Designing an antibody against proline iminopeptidase

The target is proline iminopeptidase from Pseudomonadota, possibly a single domain of it: MADRDPLTFGIAQRHLDALRQVFARHATIDQVLIFGSRARGTARPGSDIDLAVVAPQMTDAEFSTLWNEIDALPILFKIDLLHWDRITNPALKDNALRDGRPLGSPAPLQTKTTEHS

The starting binder is an antibody Fv: VH: EVQLQQSGPELVKPGASVKVSCKASGYTFDDSSMYWVKQNHGESLEWIAYILPVLGEIFYNQKFQGKATVTLDKSSSTAFMHLNSLTSEDSAVYYCARAYNGNIFWGQGTLVTVSA VL: QAVVTQESALTTSPGETVTLTCRSSTGAVATSYAVNWVQEKPDHLFSGLIGVANKRNPGVPARFSGSLTGDKAVLTITGAQTEDEAIYFCALRSRGIQVFGGGTKLTVL

Predicted starting complex, target first:
Amino acid sequence: MADRDPLTFGIAQRHLDALRQVFARHATIDQVLIFGSRARGTARPGSDIDLAVVAPQMTDAEFSTLWNEIDALPILFKIDLLHWDRITNPALKDNALRDGRPLGSPAPLQTKTTEHS
Amino acid sequence: EVQLQQSGPELVKPGASVKVSCKASGYTFDDSSMYWVKQNHGESLEWIAYILPVLGEIFYNQKFQGKATVTLDKSSSTAFMHLNSLTSEDSAVYYCARAYNGNIFWGQGTLVTVSA
Amino acid sequence: QAVVTQESALTTSPGETVTLTCRSSTGAVATSYAVNWVQEKPDHLFSGLIGVANKRNPGVPARFSGSLTGDKAVLTITGAQTEDEAIYFCALRSRGIQVFGGGTKLTVL
Repeated sequence: MADRDPLTFGIAQRHLDALRQVFARHATIDQVLIFGSRARGTARPGSDIDLAVVAPQMTDAEFSTLWNEIDALPILFKIDLLHWDRITNPALKDNALRDGRPLGSPAPLQTKTTEHS
Repeated sequence: EVQLQQSGPELVKPGASVKVSCKASGYTFDDSSMYWVKQNHGESLEWIAYILPVLGEIFYNQKFQGKATVTLDKSSSTAFMHLNSLTSEDSAVYYCARAYNGNIFWGQGTLVTVSA
Repeated sequence: QAVVTQESALTTSPGETVTLTCRSSTGAVATSYAVNWVQEKPDHLFSGLIGVANKRNPGVPARFSGSLTGDKAVLTITGAQTEDEAIYFCALRSRGIQVFGGGTKLTVL
């Protein structure tokens, strides 16, 4: 059931809740994206959870803290956590942009529009 | 050196529009966020818009919905803010600011004066 | 939405240590907000001073330091100088929402 719900990306609700609680402790996070097979809807049981935090104001030290907090969660799947604003590999960044879906930010920004194209 | 260079002062009539520019240099445009901020007559500051260039997303303070429109030109590393239907309440200094790695870096400000 | 409160004015002398405070009506500044301190000098010249995790902006003198306790952020100027005469704003940000304090005018006599 969880694997078919695009809002959960095949992640059990208890794990989503744990992730969101960790993210809620970091006011510098603007958005959390999930990408990779879970975002594409092609995940298998045991697939990695690929996450990126969009957080330009987050310091490198704060990201290390966040990474350790995520790593300490009792979640059996491998969680790959990236600081979006520090990714220098263009192919990785393009793939994440193509596949990325909001995991559900801790609180939505008040109003949002697409930039001028 | 990080710089945010804003366009010059504007003197406009009520009902007109104005476009303020903010050209960024000395950093990779997509690795930062930006703000537009209004400094009111009484020296108070209000945020207008928050920009995530990497996602192409712009978030507006509800107070400025319909008043301000922000656009980006990534090829020139320039943000623009368009203010419409100007009144005397819009007379202010407008700033762009870059947020990166815990710190904020400010442009020099653009004075907009709305006078009959 | 939080109300952010700062002292309206403070006076100090060269060489003195002065503290400026920034409070949130909701409390929990230390845990709930990204905090920035900004200096405004004459002719509307704004400079960032102290950022998230009390990180000093590049080029800001060491006499400027920040700290966070409970419901407040504190900016300390250790050994104030005449060029420190300015208006100091704090900004509290959470999840895209940003609120500025009213600013503290610091006079150095």

Numbering is sequential along each chain. Binder residues carry VH or VL, and unprefixed residues belong to the target. The site centers on two target loops, around D30 and Q57, with W84 and R86 on a nearby helix and further contacts along the C-terminal tail.

All structures and outcomes here are computed, and none comes from a binding experiment. Each step is compared with the reference, the best design so far.

Step 1. VH N101 in CDR-H3 makes a backbone hydrogen bond with target P56 and also bonds to the backbone of D60. What does VH N101D do?

Prediction: The mutation is predicted to impair binding, and no reliable pose emerges. Aspartate cannot donate a side-chain hydrogen bond, and its charge may sit poorly beside D60.

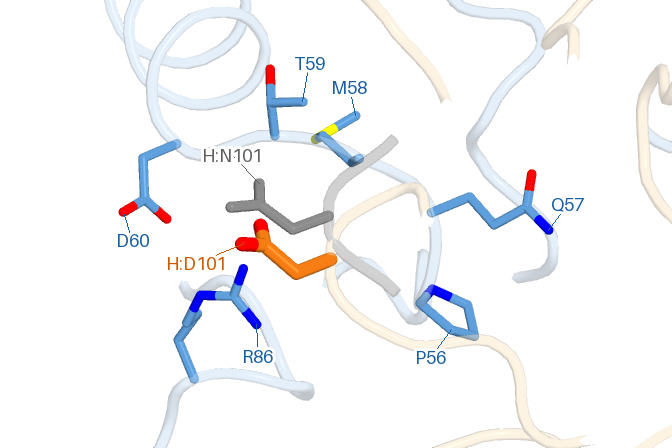
VH N101D near target P56, D60 and R86, with the old side chain gray, the new one orange and the target blue. Throughout, dashed lines are the polar contacts of just the one model drawn; the text counts only contacts that most of the models share.

Step 2. VH G56 pairs backbones with target E115, and VH N101 holds P56 and D60. VL R95 in CDR-L3 bonds to the backbones of A24 and H26. How does VH G56R/N101L with VL R95A fare?

Prediction: It is a poorer predicted binder, with an uncertain pose. Removing polar side chains from both CDR3 loops may be costly, though the mutations cannot be judged separately.

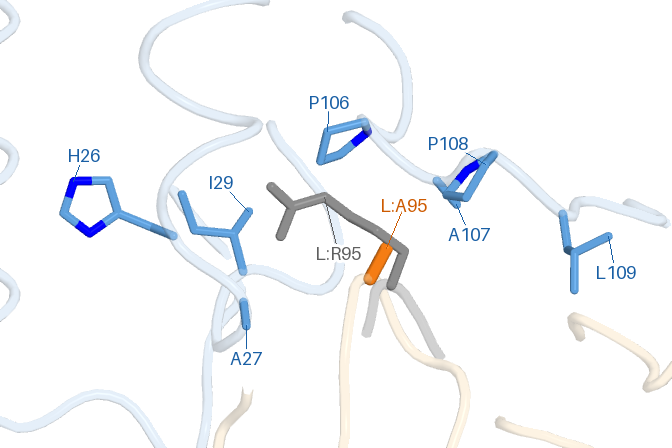
VL R95A near target H26, A27 and P106.

Step 3. Target D30 takes a hydrogen bond from VH Y50 and a salt bridge from VL R93, while VH L52 lies against D30, V54 and P56. What follows from VH Y50F/L52I with VL R93A?

Prediction: The design ranks about level, so the reference stays. All the new side chains only graze the target. The binder shifts, losing the VH G102 bond to Q57 while VL A34 settles against that residue. The contacts do not explain why these losses cost so little.

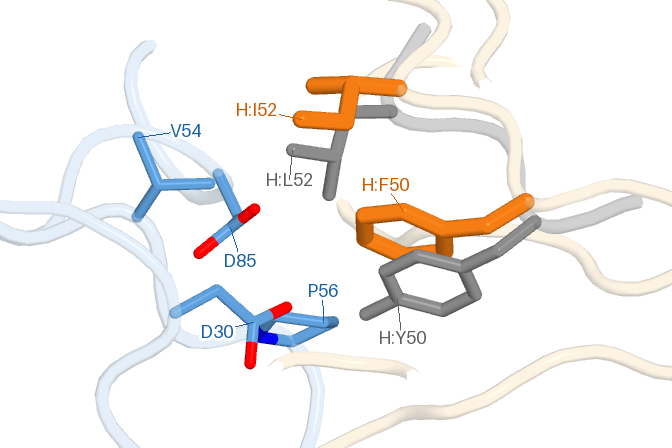
VH L52I/Y50F near target D30, V54 and P56, with the old binder laid onto the new pose.

Step 4. VH Y50 and VL R93 both engage target D30, and VH Y100 rests on R86. What about VH Y50R/Y100R with VL R93K?

Prediction: The calculation disfavors the set and finds no dependable pose. An arginine facing R86 could be repelled, but that is only one possible cause.

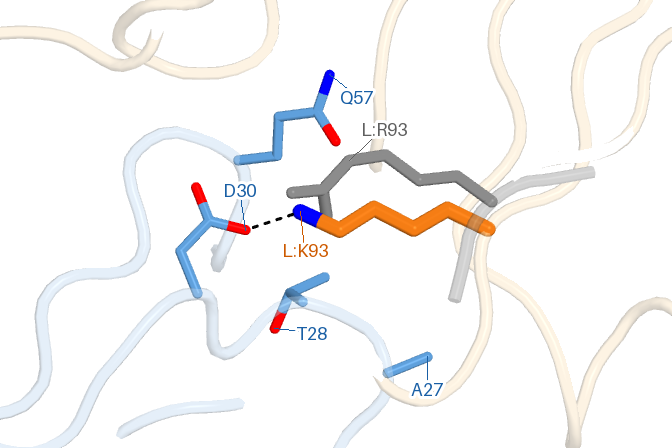
VL R93K near target T28, D30 and Q57.

Step 5. VH D31 brushes target P56, D85 and R86, VH Y50 bonds to D30, and VH I58 pairs backbones with T113. How does VH D31R/Y50K/I58N compare?

Prediction: It ranks lower, and its placement is unclear. Offering acidic D30 a positive partner is evidently not enough in this combination.

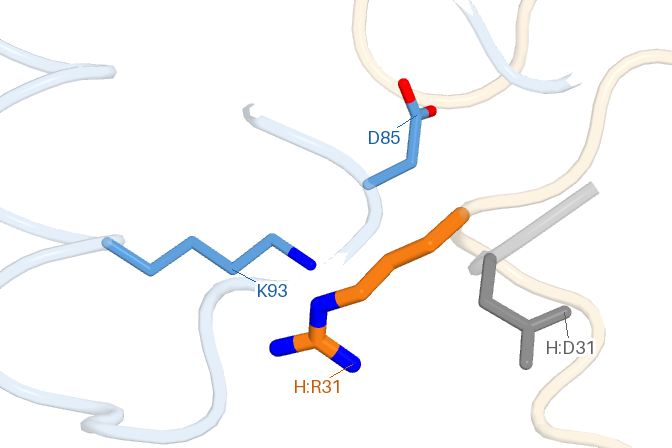
VH D31R near target D85 and K93, with the variant laid onto the earlier pose.

Step 6. VH V54 lies against target W84, VH N101 bonds to P56 and D60, and VL R95 to A24 and H26. What happens with VH V54G/N101L and VL R95I?

Prediction: Together they are predicted to weaken binding greatly, leaving no trustworthy pose. Glycine offers the tryptophan no side chain, and the other replacements lack polar groups, so several losses may add up.

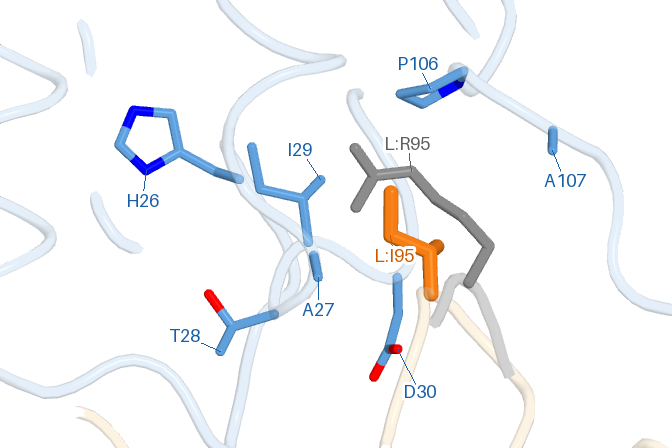
VL R95I near target H26, A27 and P106, with the variant laid onto the earlier pose.

Step 7. VL R93 forms a salt bridge with target D30 and leans on Q57. What is the effect of VL R93H alone?

Prediction: It is predicted to improve binding and becomes the reference. Histidine hydrogen-bonds to both D30 and Q57. Nearby, the backbones of VL R95 and VL G96 gain bonds to A27 and D30. The compact ring probably links the two target loops while letting CDR-L3 sit closer.

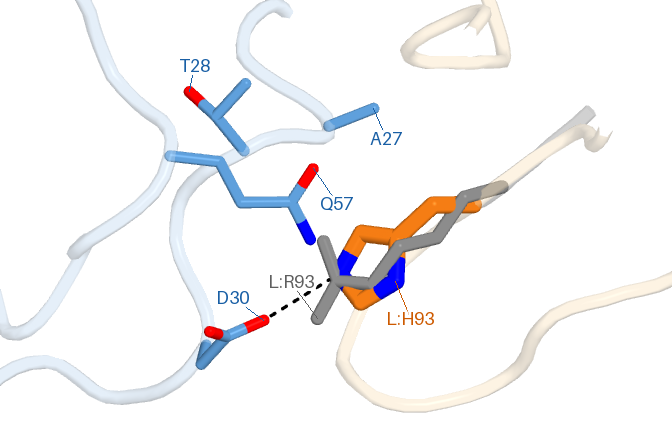
VL R93H near target D30 and Q57.

Step 8. VH E57 now only skims target Q31, VL N54 has no lasting contact, and VL R95 bonds to the backbones of A24 and A27. Where does VH E57F with VL N54G/R95K rank?

Prediction: Predicted binding is essentially unchanged, and the reference stands. VH F57 packs against Q31, and VL G54 stays clear of the target. VL K95 keeps the bonds and lies along A24 and A27, suggesting that lysine can stand in for arginine.

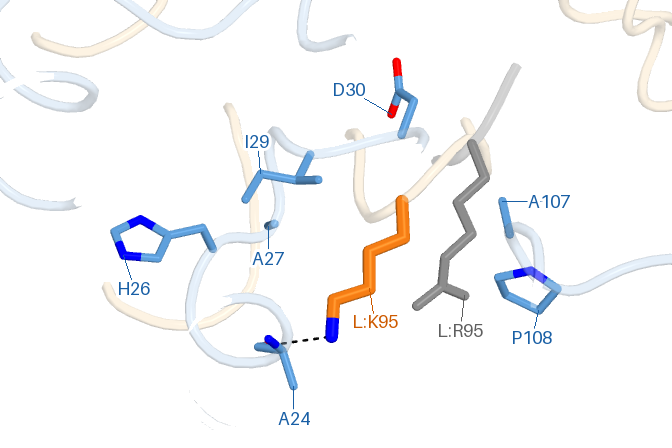
VL R95K near target A24, H26 and A27.

Step 9. VH V54 touches target W84, VH A99 touches Q57, and VL V52 touches T28. What comes of VH V54L/A99R with VL V52I?

Prediction: The design ranks far lower and has no convincing pose. Every replacement is larger, so crowding is plausible, perhaps most where arginine replaces alanine beside Q57.

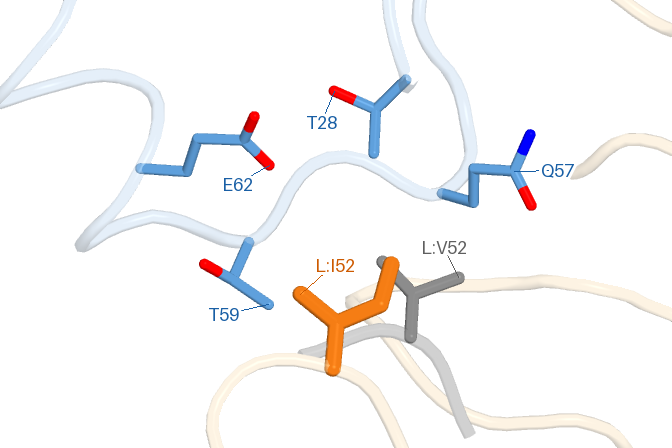
VL V52I near target T28, T59 and E62.

Step 10. VH E57 grazes target Q31, VL R95 holds A24 and A27, and VL Q98 makes no steady contact. What does VH E57F with VL R95K/Q98N give?

Prediction: This is a better predicted binder, and all its mutations are carried forward. VH F57 now rests on K112, VL K95 behaves as in step 8, and VH Y50 gains a bond to Q57. The sets differ only at VL 54 and VL 98, neither in steady contact, so any effect is probably indirect.

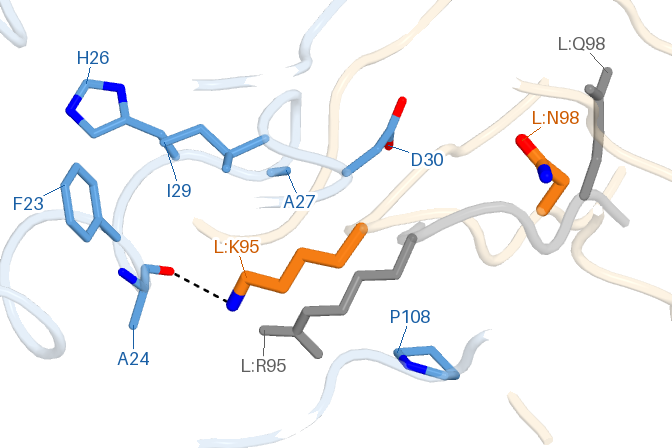
VL R95K/Q98N with target A24, A27 and D30.

Step 11. VL N57 in CDR-L2 has no persistent contact with the target. Does VL N57Q matter?

Prediction: The ranking hardly moves, and the mutation is not kept. Glutamine also stays away from the target. Changes elsewhere may cancel: VH D31 gains a salt bridge with K93, while VH Y50 loses its bond to Q57.

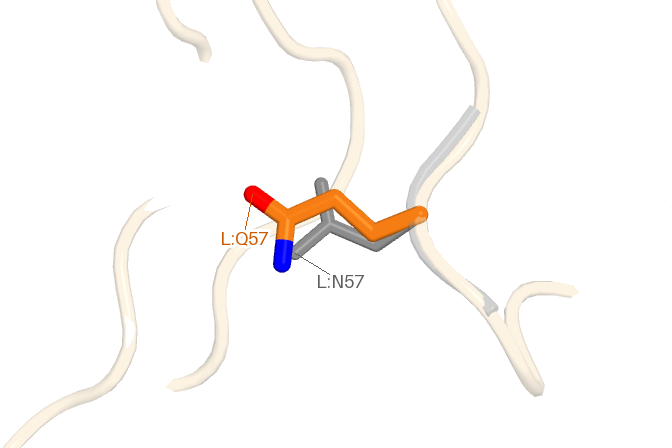
VL N57Q, with no target residue close enough to draw.

Step 12. VH F57 lies on target K112, VH N101 bonds to P56 and D60, and VL A34 brushes A27 and T28. How does VH F57Q/N101D with VL A34T do?

Prediction: The calculation strongly disfavors it. In a shifted pose, VH D101 forms a salt bridge with R86 but loses the D60 bond, while VH Q57 and VL T34 make only faint contact. VH Y50 and VL H93 both lose their bonds to target Q57. The new charge pairing apparently cannot repay these losses.

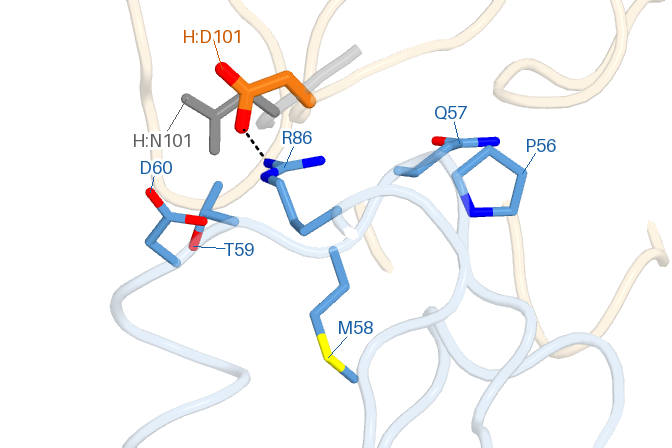
VH N101D near target P56, D60 and R86.

Step 13. VH L52 sits against target D30, V54 and P56, VH Y100 rests on R86, and VL I97 has no steady partner. What results from VH L52F/Y100F with VL I97L?

Prediction: The set is predicted to weaken binding. The pose moves, with VH F52 on Q31 and V54, VH F100 only skimming R86, and VL L97 grazing P108. VH Y50 loses its bond to Q57. The bulkier ring at VH 52 may displace the binder, and the lost tyrosine hydroxyl may also matter.

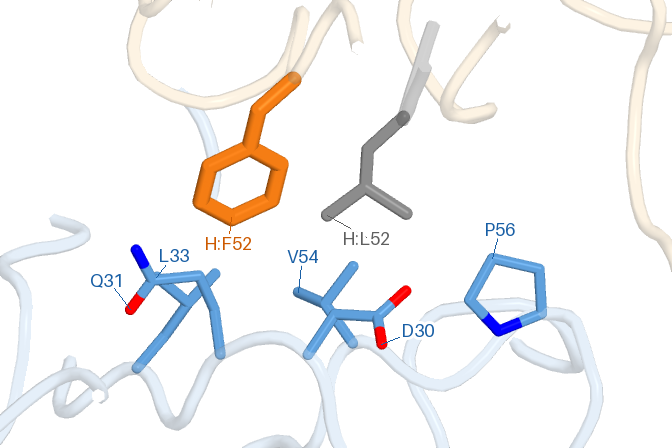
VH L52F near target Q31, V54 and P56.

Step 14. VH D30 lightly touches target D85 and K93, VH F57 packs against K112, and VL V52 against T28. What about VH D30S/F57V with VL V52D?

Prediction: The combination ranks higher and becomes the reference. VL D52 hydrogen-bonds to the side chain and backbone of T59, despite the like charge of E62 nearby. VH V57 keeps the K112 contact, and VH S30 remains peripheral. VH Y100 gains a bond to R86, and VH D31 a salt bridge with K93. These polar contacts plausibly drive the gain, though no mutation is isolated.

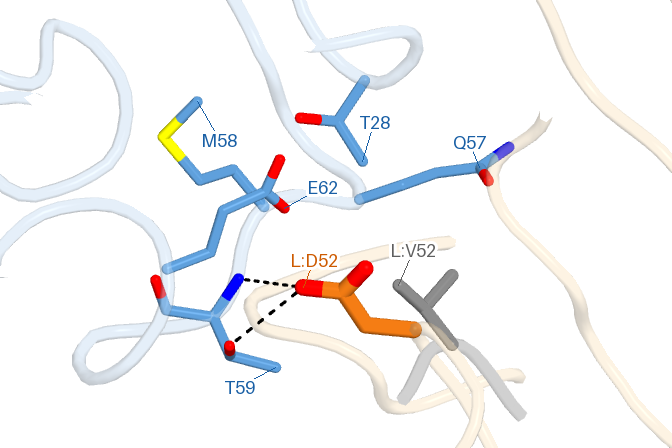
VL V52D near target T59 and E62.

Step 15. VH Y35 bonds to target Q57, VH I58 pairs backbones with T111 and touches T113, and VL S94 grazes A27. How does VH Y35S/I58N with VL S94N turn out?

Prediction: The calculation favors it, making it the reference. VH S35 loses steady contact and VH N58 barely reaches the tail, but VL N94 packs against A27. The binder shifts, bringing VH D31 against W84 and K93, and VH V54 against target V54. Better overall seating may outweigh the lost bonds.

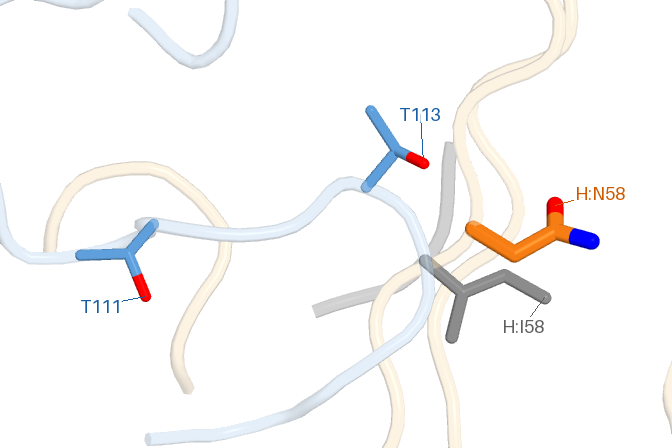
VH I58N near target T111 and T113.

Step 16. VL K95 lies against target A24 and bonds to the backbones of A24 and A27. What does VL K95V do?

Prediction: It is predicted to impair binding severely, and no reliable pose remains. Short, branched valine probably cannot replace a long side chain that donates a hydrogen bond to the target backbone.

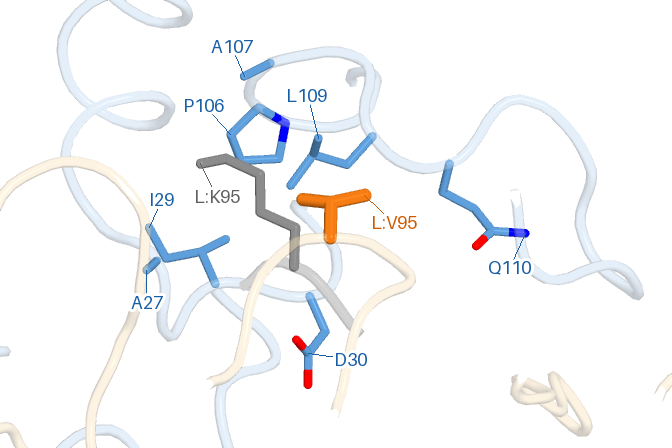
VL K95V near target A27, I29 and D30, with the variant laid onto the earlier pose.

The best design comes from step 15. It carries VH D30S/Y35S/E57V/I58N and VL V52D/R93H/S94N/R95K/Q98N, has a confidently modelled interface, and is a far better predicted binder than the start.

Its sequence is: VH: EVQLQQSGPELVKPGASVKVSCKASGYTFSDSSMSWVKQNHGESLEWIAYILPVLGVNFYNQKFQGKATVTLDKSSSTAFMHLNSLTSEDSAVYYCARAYNGNIFWGQGTLVTVSA VL: QAVVTQESALTTSPGETVTLTCRSSTGAVATSYAVNWVQEKPDHLFSGLIGDANKRNPGVPARFSGSLTGDKAVLTITGAQTEDEAIYFCALHNKGINVFGGGTKLTVL

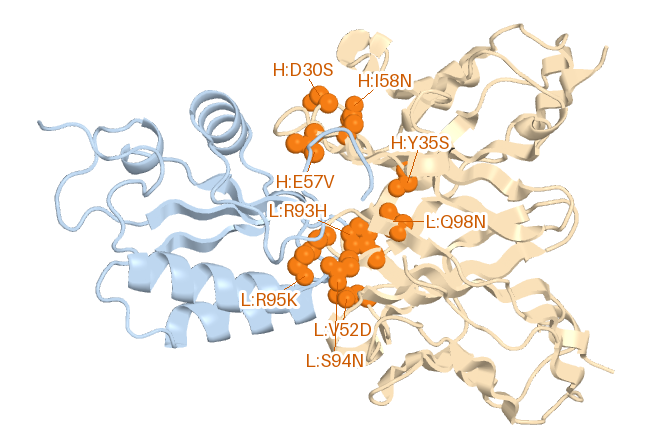
The final complex, with the target pale blue, the binder pale orange and the mutated side chains as orange spheres.

Against this target, the predictions favor well-placed hydrogen bonds. The clearest support is for histidine at VL 93 linking D30 and Q57, a long lysine or arginine at VL 95 reaching the A24 backbone, and neutral asparagine at VH 101 beside P56 and D60.

Less certainly, they favor aspartates at VL 52 and VH 31 for T59 and K93, and tyrosines at VH 50 and VH 100 for D30 and R86. Medium-sized aliphatic residues at VH 52, 54 and 55 suit the hydrophobic patch of target L33, V54, W84 and L97.

The predictions argue against valine at VL 95 and aspartate at VH 101. Other nonpolar residues at those positions, and positive charges at VH 50, 99 or 100, appear only in disfavored combinations, so they warrant caution without being individually to blame.